Minibinder design against a DUF4176 domain-containing protein from Eubacteriales

Target sequence: MKSLIPAGSIVLLKNAVKRLMVIGVLQQKHSETANGIPAVYDYIGVPYPEGYIGADSAFLFNHEDIKDIVFTGFEDEEREGFLEILSTVYDSARETAEKEADETKEADETK

Starting binder, 86 residues: SSESERSAKERIKELREEMLREFRDAAEKYPEAKWIYDLLLELLEMIAEKSKKYGFSFLTILSILIIILRILSQAAARVIKRVKKQ

Here is the predicted structure of the unmutated complex.
Amino acid sequence: MKSLIPAGSIVLLKNAVKRLMVIGVLQQKHSETANGIPAVYDYIGVPYPEGYIGADSAFLFNHEDIKDIVFTGFEDEEREGFLEILSTVYDSARETAEKEADETKEADETK
Amino acid sequence: SSESERSAKERIKELREEMLREFRDAAEKYPEAKWIYDLLLELLEMIAEKSKKYGFSFLTILSILIIILRILSQAAARVIKRVKKQ
């Protein structure tokens, strides 16, 4: 399972000066799809300290975009179990769709 | 509260049955969507296992089911749309 920081964490992204508060993990972006499954980002965040003030104030980003973790949110076993289930649904659906796409592409390329 | 937990428990039962029926029916009509029904079955077993291991509240379980429903419904809709376009 991918090790993600918890919701409630405060981070600073690379090439940014405004800190974000993580309000969710493993978030779909409806405008992006891969093989029939929406693209998934590691996090969704809102500006710190303002918080959520509307959909335009929310940012999707990945763990590698983080420069600094200013504050790590609450962690427990319930959170761990929750993330294990969500990771499984996304990974399994993505893996199956990618396998079907690859098999079709390989057949078309017959060499 | 215990009333919220009892309501969530009842909602879990209803939602679980609805999800099983919906995705089974989709898989029977569109064999290309069968993997989604199979994934749902696996996920329901995982929820039971993880709930026992980590102590999920009924509200947490309900939230997980709602998220899974959203994800699997989107996947099923895309598969079916792709099949209809041939």

The site lay mainly along a helical stretch of the target, where hydrophobic Phe82, Ile85, Leu86, Val89 and Tyr90 sat beside acidic Glu78 and Glu84. The binder met this surface with its second and third helices and the loop between them, and also reached a target loop at Gly36. All structures and effects described here came from computational prediction, not from measurement. Each variant was made from, and compared with, the baseline, meaning the best design up to that point.

Replacing binder Lys50 with Thr, Arg70 with Asn and Leu72 with Asp sharply reduced predicted binding. The complex could no longer be modelled reliably. Lys50 had formed a salt bridge with target Glu84 and rested against Ile85, whereas the other two had little or no target contact. Losing that bridge was a plausible cause, though a charge in place of Leu72 could also have disturbed the binder's fold.

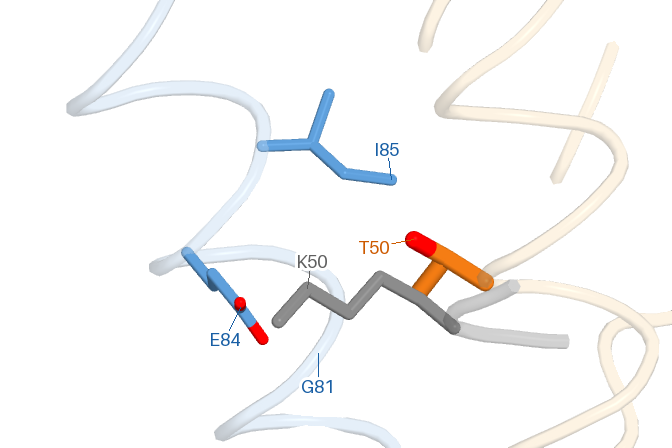
Binder Lys50 to Thr near target Gly81, Glu84 and Ile85, with the old side chain gray, the new one orange and target residues blue. Only one of the repeated predictions is pictured each time, with dashes for its possible hydrogen bonds; some don't hold up in repeat predictions, and the text doesn't count them.

Arg78 to Glu, in the binder's third helix, improved predicted binding. Arginine had lain against target Gly36. Glutamate kept that contact and added packing and a hydrogen bond with Thr33, suggesting that a shorter hydrogen-bond acceptor suited this loop. The variant became the baseline.

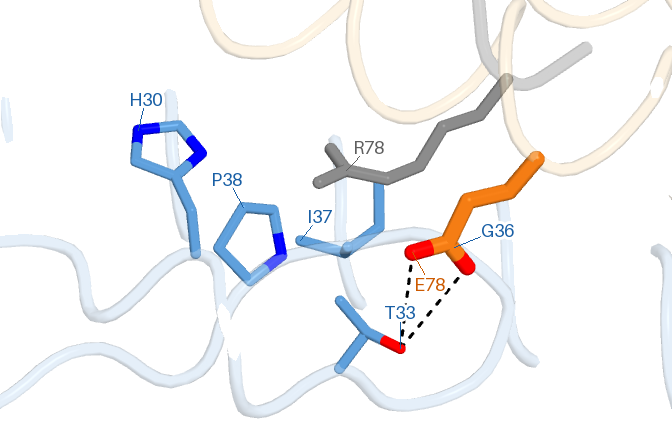
Binder Arg78 to Glu beside target His30, Thr33, Gly36, Ile37 and Pro38.

Trp35 to Asn, Leu43 to Tyr and Met46 to Ser, all in the binder's second helix, were together computed to be unfavorable. Tyr43 stayed against target Val89 and gained hydrogen bonds to its backbone and to Ser92. However, Asn35 retained little of tryptophan's coverage of Thr96, Ala97 and Glu100, and Ser46 lost methionine's contacts with Thr88 and Val89. The lost packing probably outweighed the new bonds.

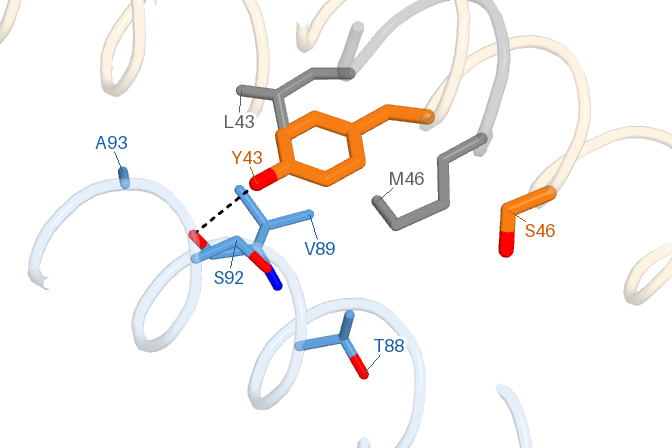
Binder Leu43 to Tyr and Met46 to Ser opposite target Thr88, Val89, Ser92 and Ala93.

Predicted affinity decreased with Ile64 to Thr. From the binder's third helix, isoleucine had nestled against target Phe82 and Ile85. The smaller, more polar threonine only grazed them, apparently leaving this hydrophobic patch poorly covered.

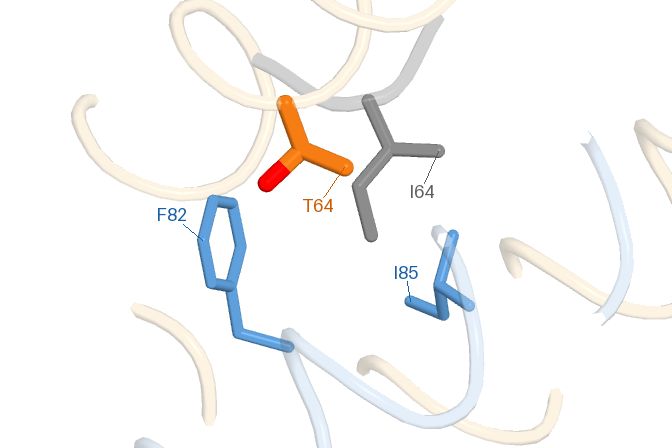
Binder Ile64 to Thr facing target Phe82 and Ile85.

The combination of Leu39 to Lys, Glu78 to Gln and Arg82 to Tyr had a negative predicted effect. The binder shifted, and although its Tyr82 reached target Glu100 and Glu103, Lys39 lost leucine's contact with Ala93 and Gln78 lost the hydrogen bond to Thr33. Binder Trp35 also drew away from Ala97 and Glu100. No single replacement could be blamed.

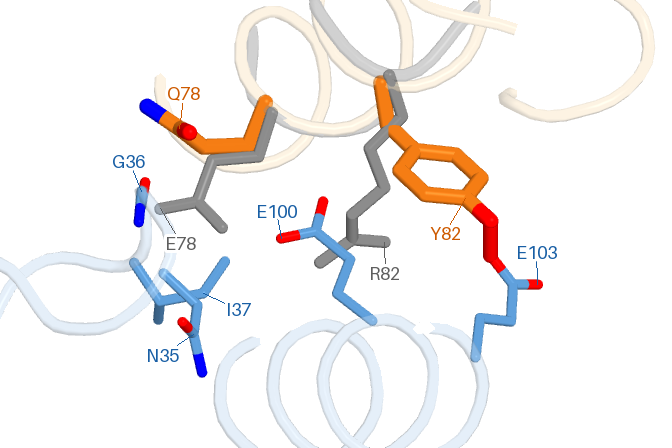
Binder Glu78 to Gln and Arg82 to Tyr near target Asn35, Gly36, Ile37, Glu100 and Glu103, with the old binder laid onto the new pose.

Ile64 to Met was predicted to weaken binding. Methionine still touched target Phe82 and Ile85, so the contacts did not explain the result. Its flexible, unbranched chain may have fitted less snugly than isoleucine.

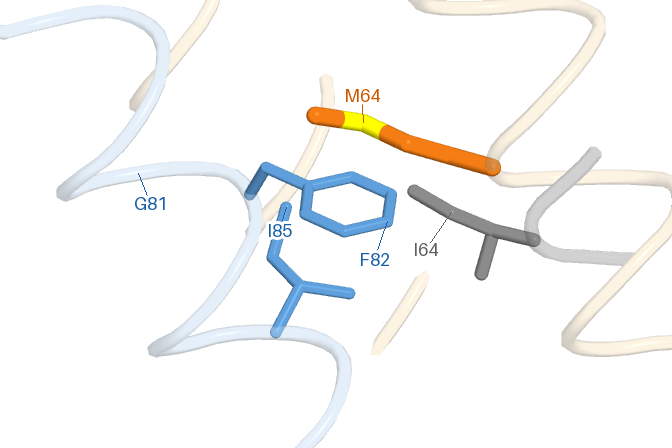
Binder Ile64 to Met beside target Gly81, Phe82 and Ile85.

With Leu43 to Gln, Ile64 to Tyr and Arg82 to Tyr, predicted affinity fell steeply. No dependable binding arrangement emerged. Binder Leu43 had faced target Val89, Ile64 had faced Phe82 and Ile85, and Arg82 had only skimmed the Gly36 loop. A bulky tyrosine at the already sensitive position 64 was a reasonable suspect, but it was not tested alone.

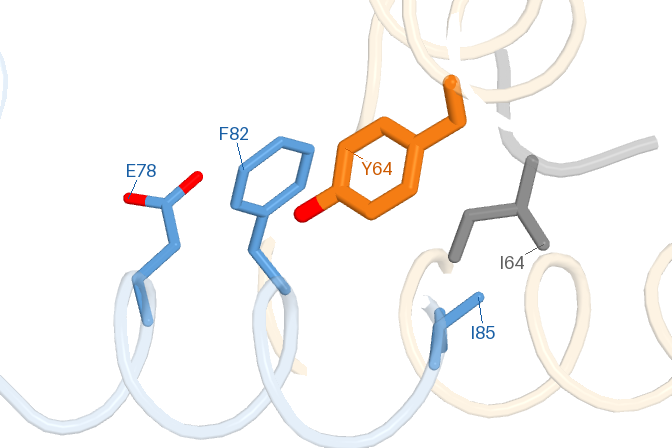
Binder Ile64 to Tyr near target Glu78, Phe82 and Ile85.

Ser63 to Ala, Arg70 to Thr and Gln74 to Val, along the binder's third helix, had a positive predicted effect. Position 63 stayed clear of the target. Both hydrogen bonds from positions 70 and 74 to target His30 disappeared, but Thr70 lay against Gln28 and His30, and Val74 remained against Pro38. Binder Ala75 gained a backbone-to-backbone hydrogen bond with Gly36, so the shorter side chains may have let the loop settle closer. All three replacements entered the baseline.

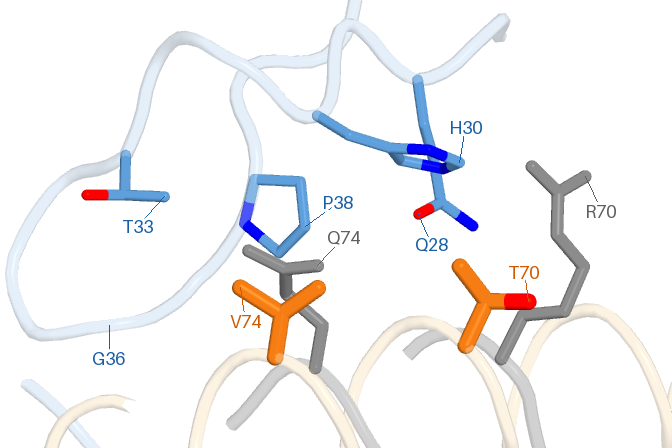
Binder Gln74 to Val and Arg70 to Thr beside target Gln28, His30, Thr33, Gly36 and Pro38.

Lys50 to Leu was computed to be strongly unfavorable. The binder no longer took up a reliable position. Leucine could in principle have covered target Ile85, but it could not pair with Glu84. This isolated replacement suggested that the salt bridge helped anchor the binder's second helix.

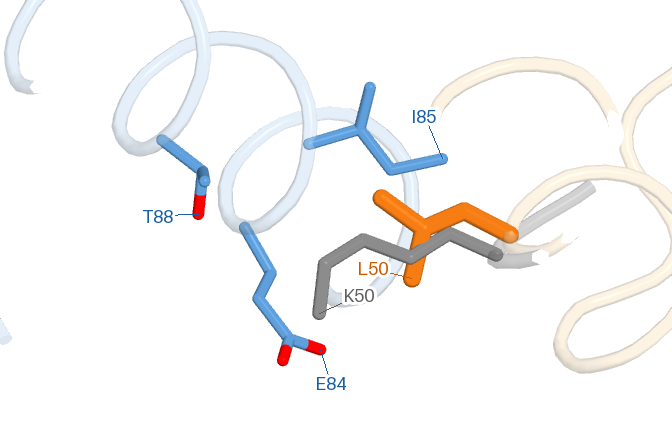
Binder Lys50 to Leu near target Glu84, Ile85 and Thr88, with the variant laid onto the earlier design's pose.

Predicted binding was reduced by Ser51 to Gly, Lys84 to Glu and Lys85 to Ala. Binder Ser51 had only brushed target Ile85, and neither lysine had a steady partner. Even so, the binder moved, separating its Trp35 from target Ala97 and Glu100, and its Leu39 from Ala93. The cause was probably indirect, perhaps a helix loosened by glycine or the change in charge.

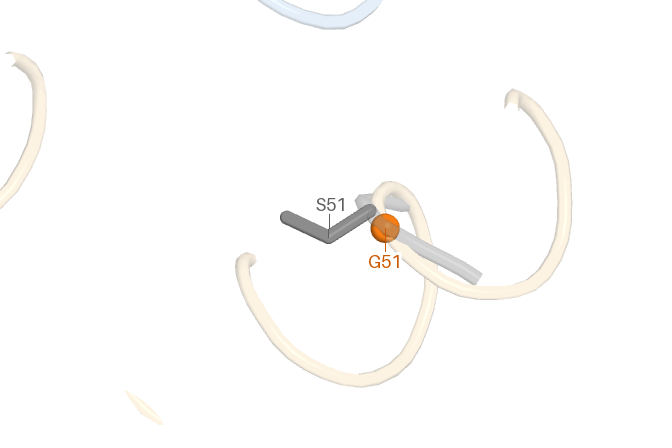
Binder Ser51 to Gly, with the old binder laid onto the new pose and no target residue close enough to draw.

Lys50 to Arg, Ile68 to Arg and Thr70 to Ile were together predicted to weaken binding greatly. The modelled complex became too uncertain to interpret. Arg50 preserved the positive charge that had paired with target Glu84, but Arg68 put a charge where isoleucine had met hydrophobic Val89, and Ile70 replaced the threonine beside Gln28 and His30. Whether arginine alone could serve at position 50 remained unknown.

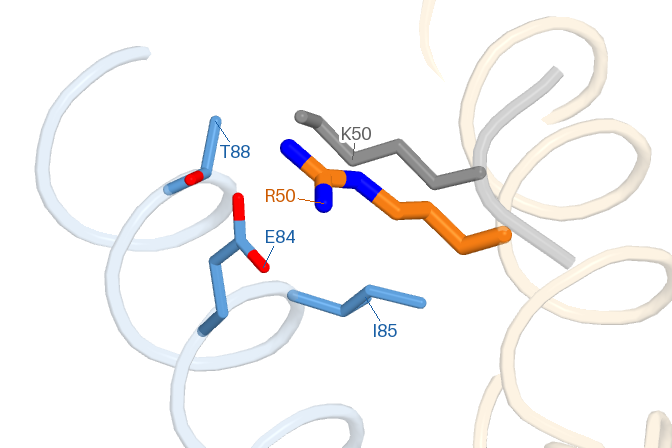
Binder Lys50 to Arg near target Glu84, Ile85 and Thr88, with the variant laid onto the earlier design's pose.

Predicted affinity increased with Arg16 to Ser, Leu43 to Gly and Leu69 to Lys. Binder positions 16 and 69 had no steady target contact, and Gly43 gave up most of leucine's contact with target Val89. The binder shifted so that its Leu39 reached Val89, while its Trp35 met Ala93 and hydrogen-bonded to Glu100. Some packing was lost, including binder Phe56 against target Phe82. Removing bulk at position 43 may have allowed the helix to reseat, though this was not isolated. The baseline took on all three.

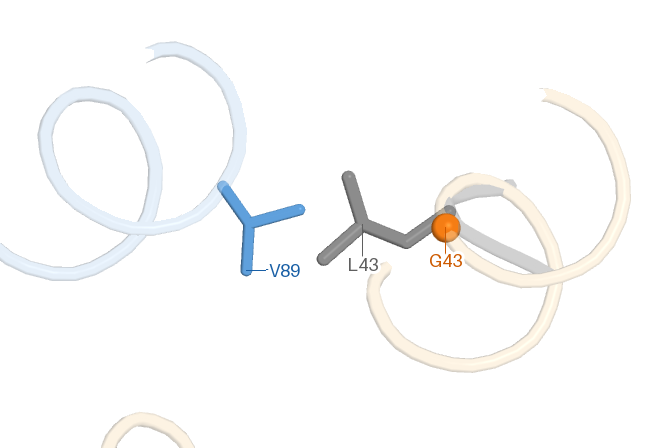
Binder Leu43 to Gly opposite target Val89, with the old binder laid onto the new pose.

Glu42 to Leu, Ile66 to Lys and Lys81 to Val were computed to be favorable. The contacts offered no clear reason: binder Leu42 only grazed target Thr88, Lys66 had no steady partner, and Val81 lost lysine's hydrogen bond to the backbone of Asn35. Binder Thr60 also lost its hydrogen bond to target Glu78. The set was carried forward as the baseline.

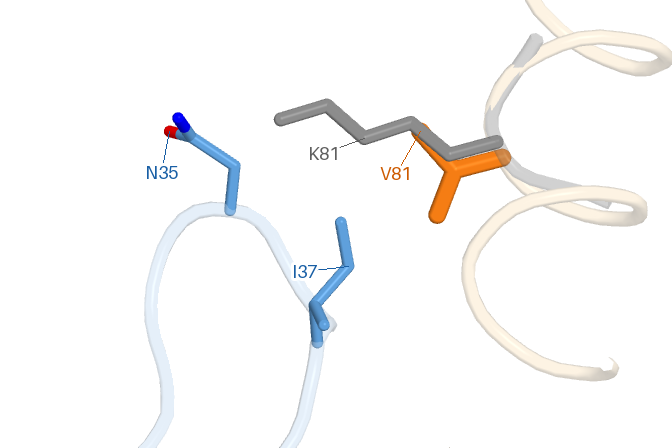
Binder Lys81 to Val beside target Asn35 and Ile37.

The predicted effect of Ile67 to Met was negative. Isoleucine, on the binder's third helix, had sat among target Leu26, Phe82 and Leu86. Methionine kept the latter two but traded Leu26 for Val25. As at position 64, side-chain shape seemed to matter beyond hydrophobicity.

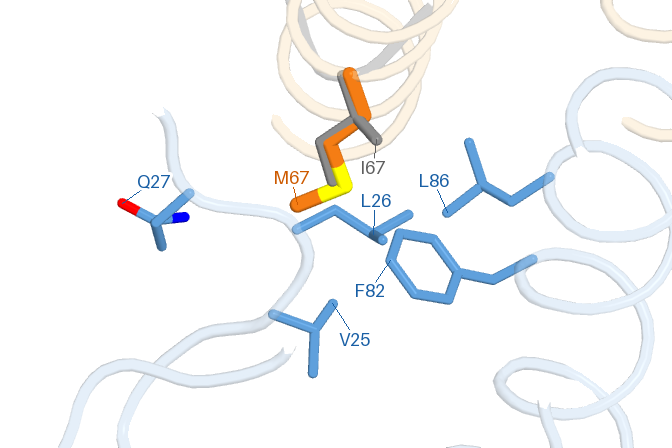
Binder Ile67 to Met among target Val25, Leu26, Gln27, Phe82 and Leu86.

Ala77 to Gly reduced predicted binding. The binder's alanine had rested its methyl group on target Ile37, and glycine left only a faint contact. Binder Val81 now met Ile37, but that apparently did not make up for the missing methyl or glycine's poorer support for a helix.

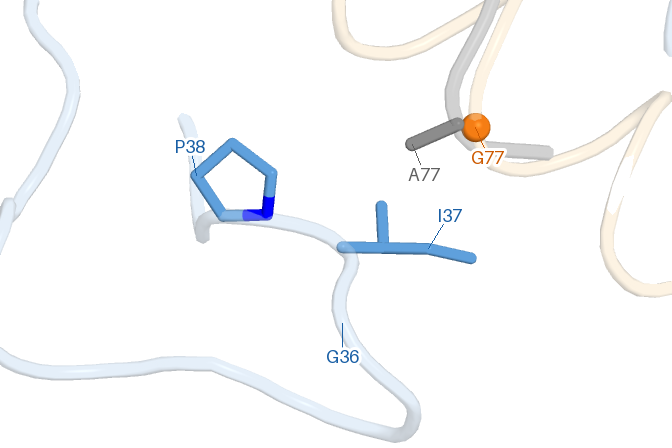
Binder Ala77 to Gly beside target Gly36, Ile37 and Pro38.

For Tyr54 to Gln, Ile64 to Leu and Val74 to Trp, predicted affinity decreased. Binder Trp74 exchanged valine's contact with target Pro38 for a broad one with Ile37, Val40, Ala93, Arg94 and Ala97, and Leu64 additionally reached Leu86. Yet Gln54 kept only Glu77 of the Glu77, Glu78 and Gly81 surface that tyrosine had covered, and the baseline's salt bridge from binder Glu78 to target Arg94 was lost. The wider coverage apparently did not repay those losses.

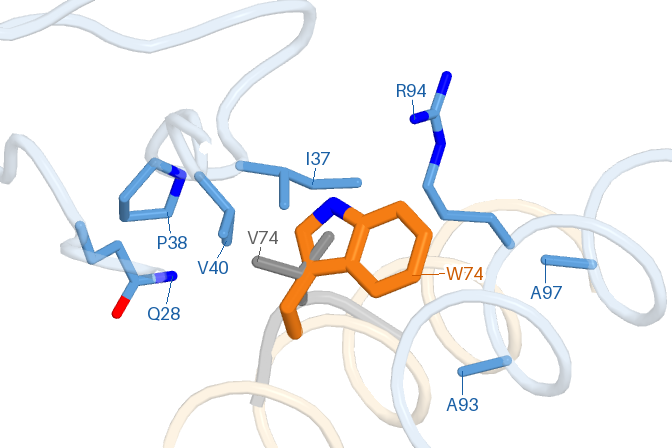
Binder Val74 to Trp among target Gln28, Ile37, Pro38, Val40, Ala93, Arg94 and Ala97.

Phe56 to Trp, in the loop between the binder's second and third helices, was computed to be unfavorable. Tryptophan kept phenylalanine's contacts with target Glu78, Gly81 and Ile85, reached Phe82 and hydrogen-bonded to Glu78. These gains left the outcome unexplained, although the larger ring may have been awkward to accommodate.

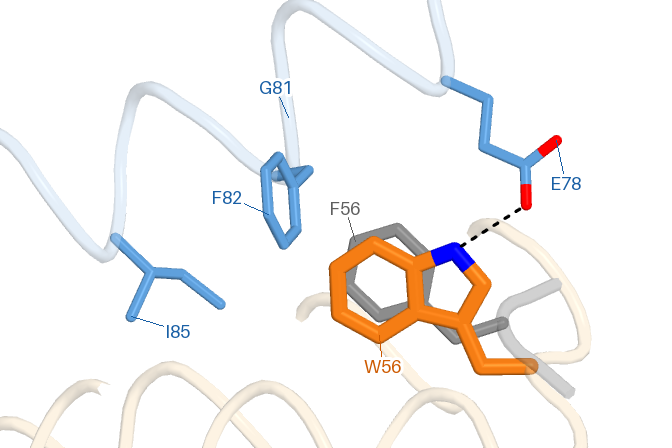
Binder Phe56 to Trp beside target Glu78, Gly81, Phe82 and Ile85.

Trp35 to Thr, Tyr54 to Asn and Val81 to Leu were predicted to weaken binding. Binder Thr35 kept target Thr96 but lost Ala93 and the hydrogen bond to Glu100. Asn54 traded tyrosine's broad packing for a hydrogen bond to the backbone of Glu77, while Leu81 settled against Ile37. The salt bridge from binder Arg82 to target Glu100 also disappeared. Removing aromatic rings from both ends of the second helix's contact surface was a likely cause.

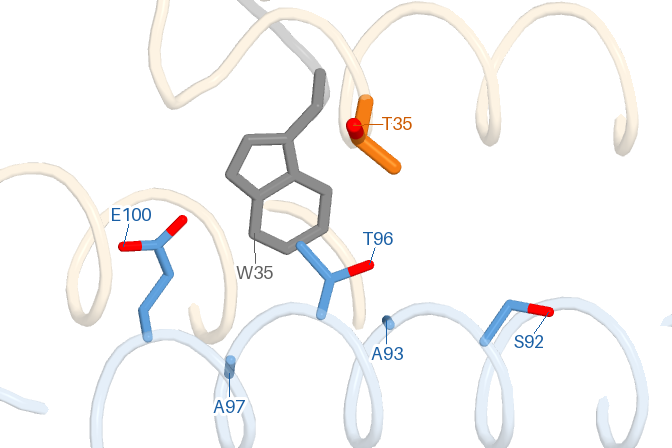
Binder Trp35 to Thr near target Ser92, Ala93, Thr96, Ala97 and Glu100.

The best design overall was the baseline reached with Glu42 to Leu, Ile66 to Lys and Lys81 to Val, which also carried Ser16, Gly43, Ala63, Lys69, Thr70, Val74 and Glu78. Its predicted binding was greatly improved over the starting binder, and its interface was modelled with confidence.

Final sequence: SSESERSAKERIKELSEEMLREFRDAAEKYPEAKWIYDLLLLGLEMIAEKSKKYGFSFLTILAILKIIKTILSVAAAEVIVRVKKQ

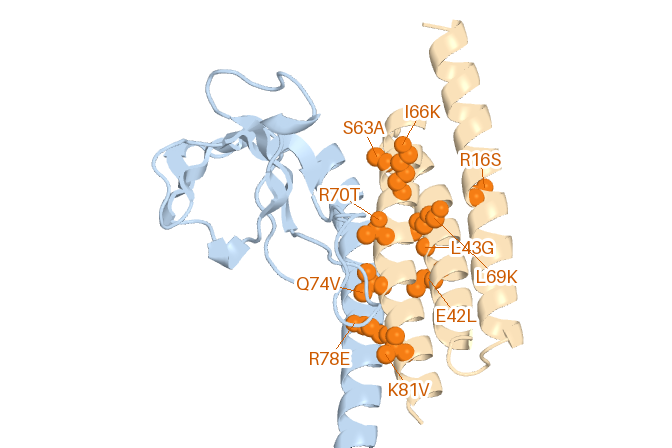
The whole final complex, with the target pale blue, the binder pale orange and side chains that differ from the start as orange spheres.

The predictions favored a closely fitted hydrophobic center over target Phe82, Ile85, Leu86, Val89 and Tyr90, supplied by binder Leu39, Met46 and isoleucines 47, 64, 67, 68 and 71. Isoleucine was preferred to methionine at both 64 and 67, and to threonine at 64. Around this center, the favored designs kept Lys50 paired with target Glu84, Tyr54 and Phe56 over target Glu78 and Gly81, and Trp35 along target Ala93, Thr96 and Glu100. Compact binder residues Thr70, Val74 and Ala77 met the target loop from Ile37 to Val40, while binder Glu78 and Arg82 ended up paired with target Arg94 and Glu100. Position 43 did not need a large side chain.

The predictions argued most clearly against replacing Lys50 with an uncharged residue, and also against glycine at 77 and tryptophan at 56. With less certainty, because the replacements came in groups, they disfavored small polar residues at 35 and 54 and charged ones at 39 and 68. Added contacts or hydrogen bonds were not in themselves a reliable sign of stronger predicted binding.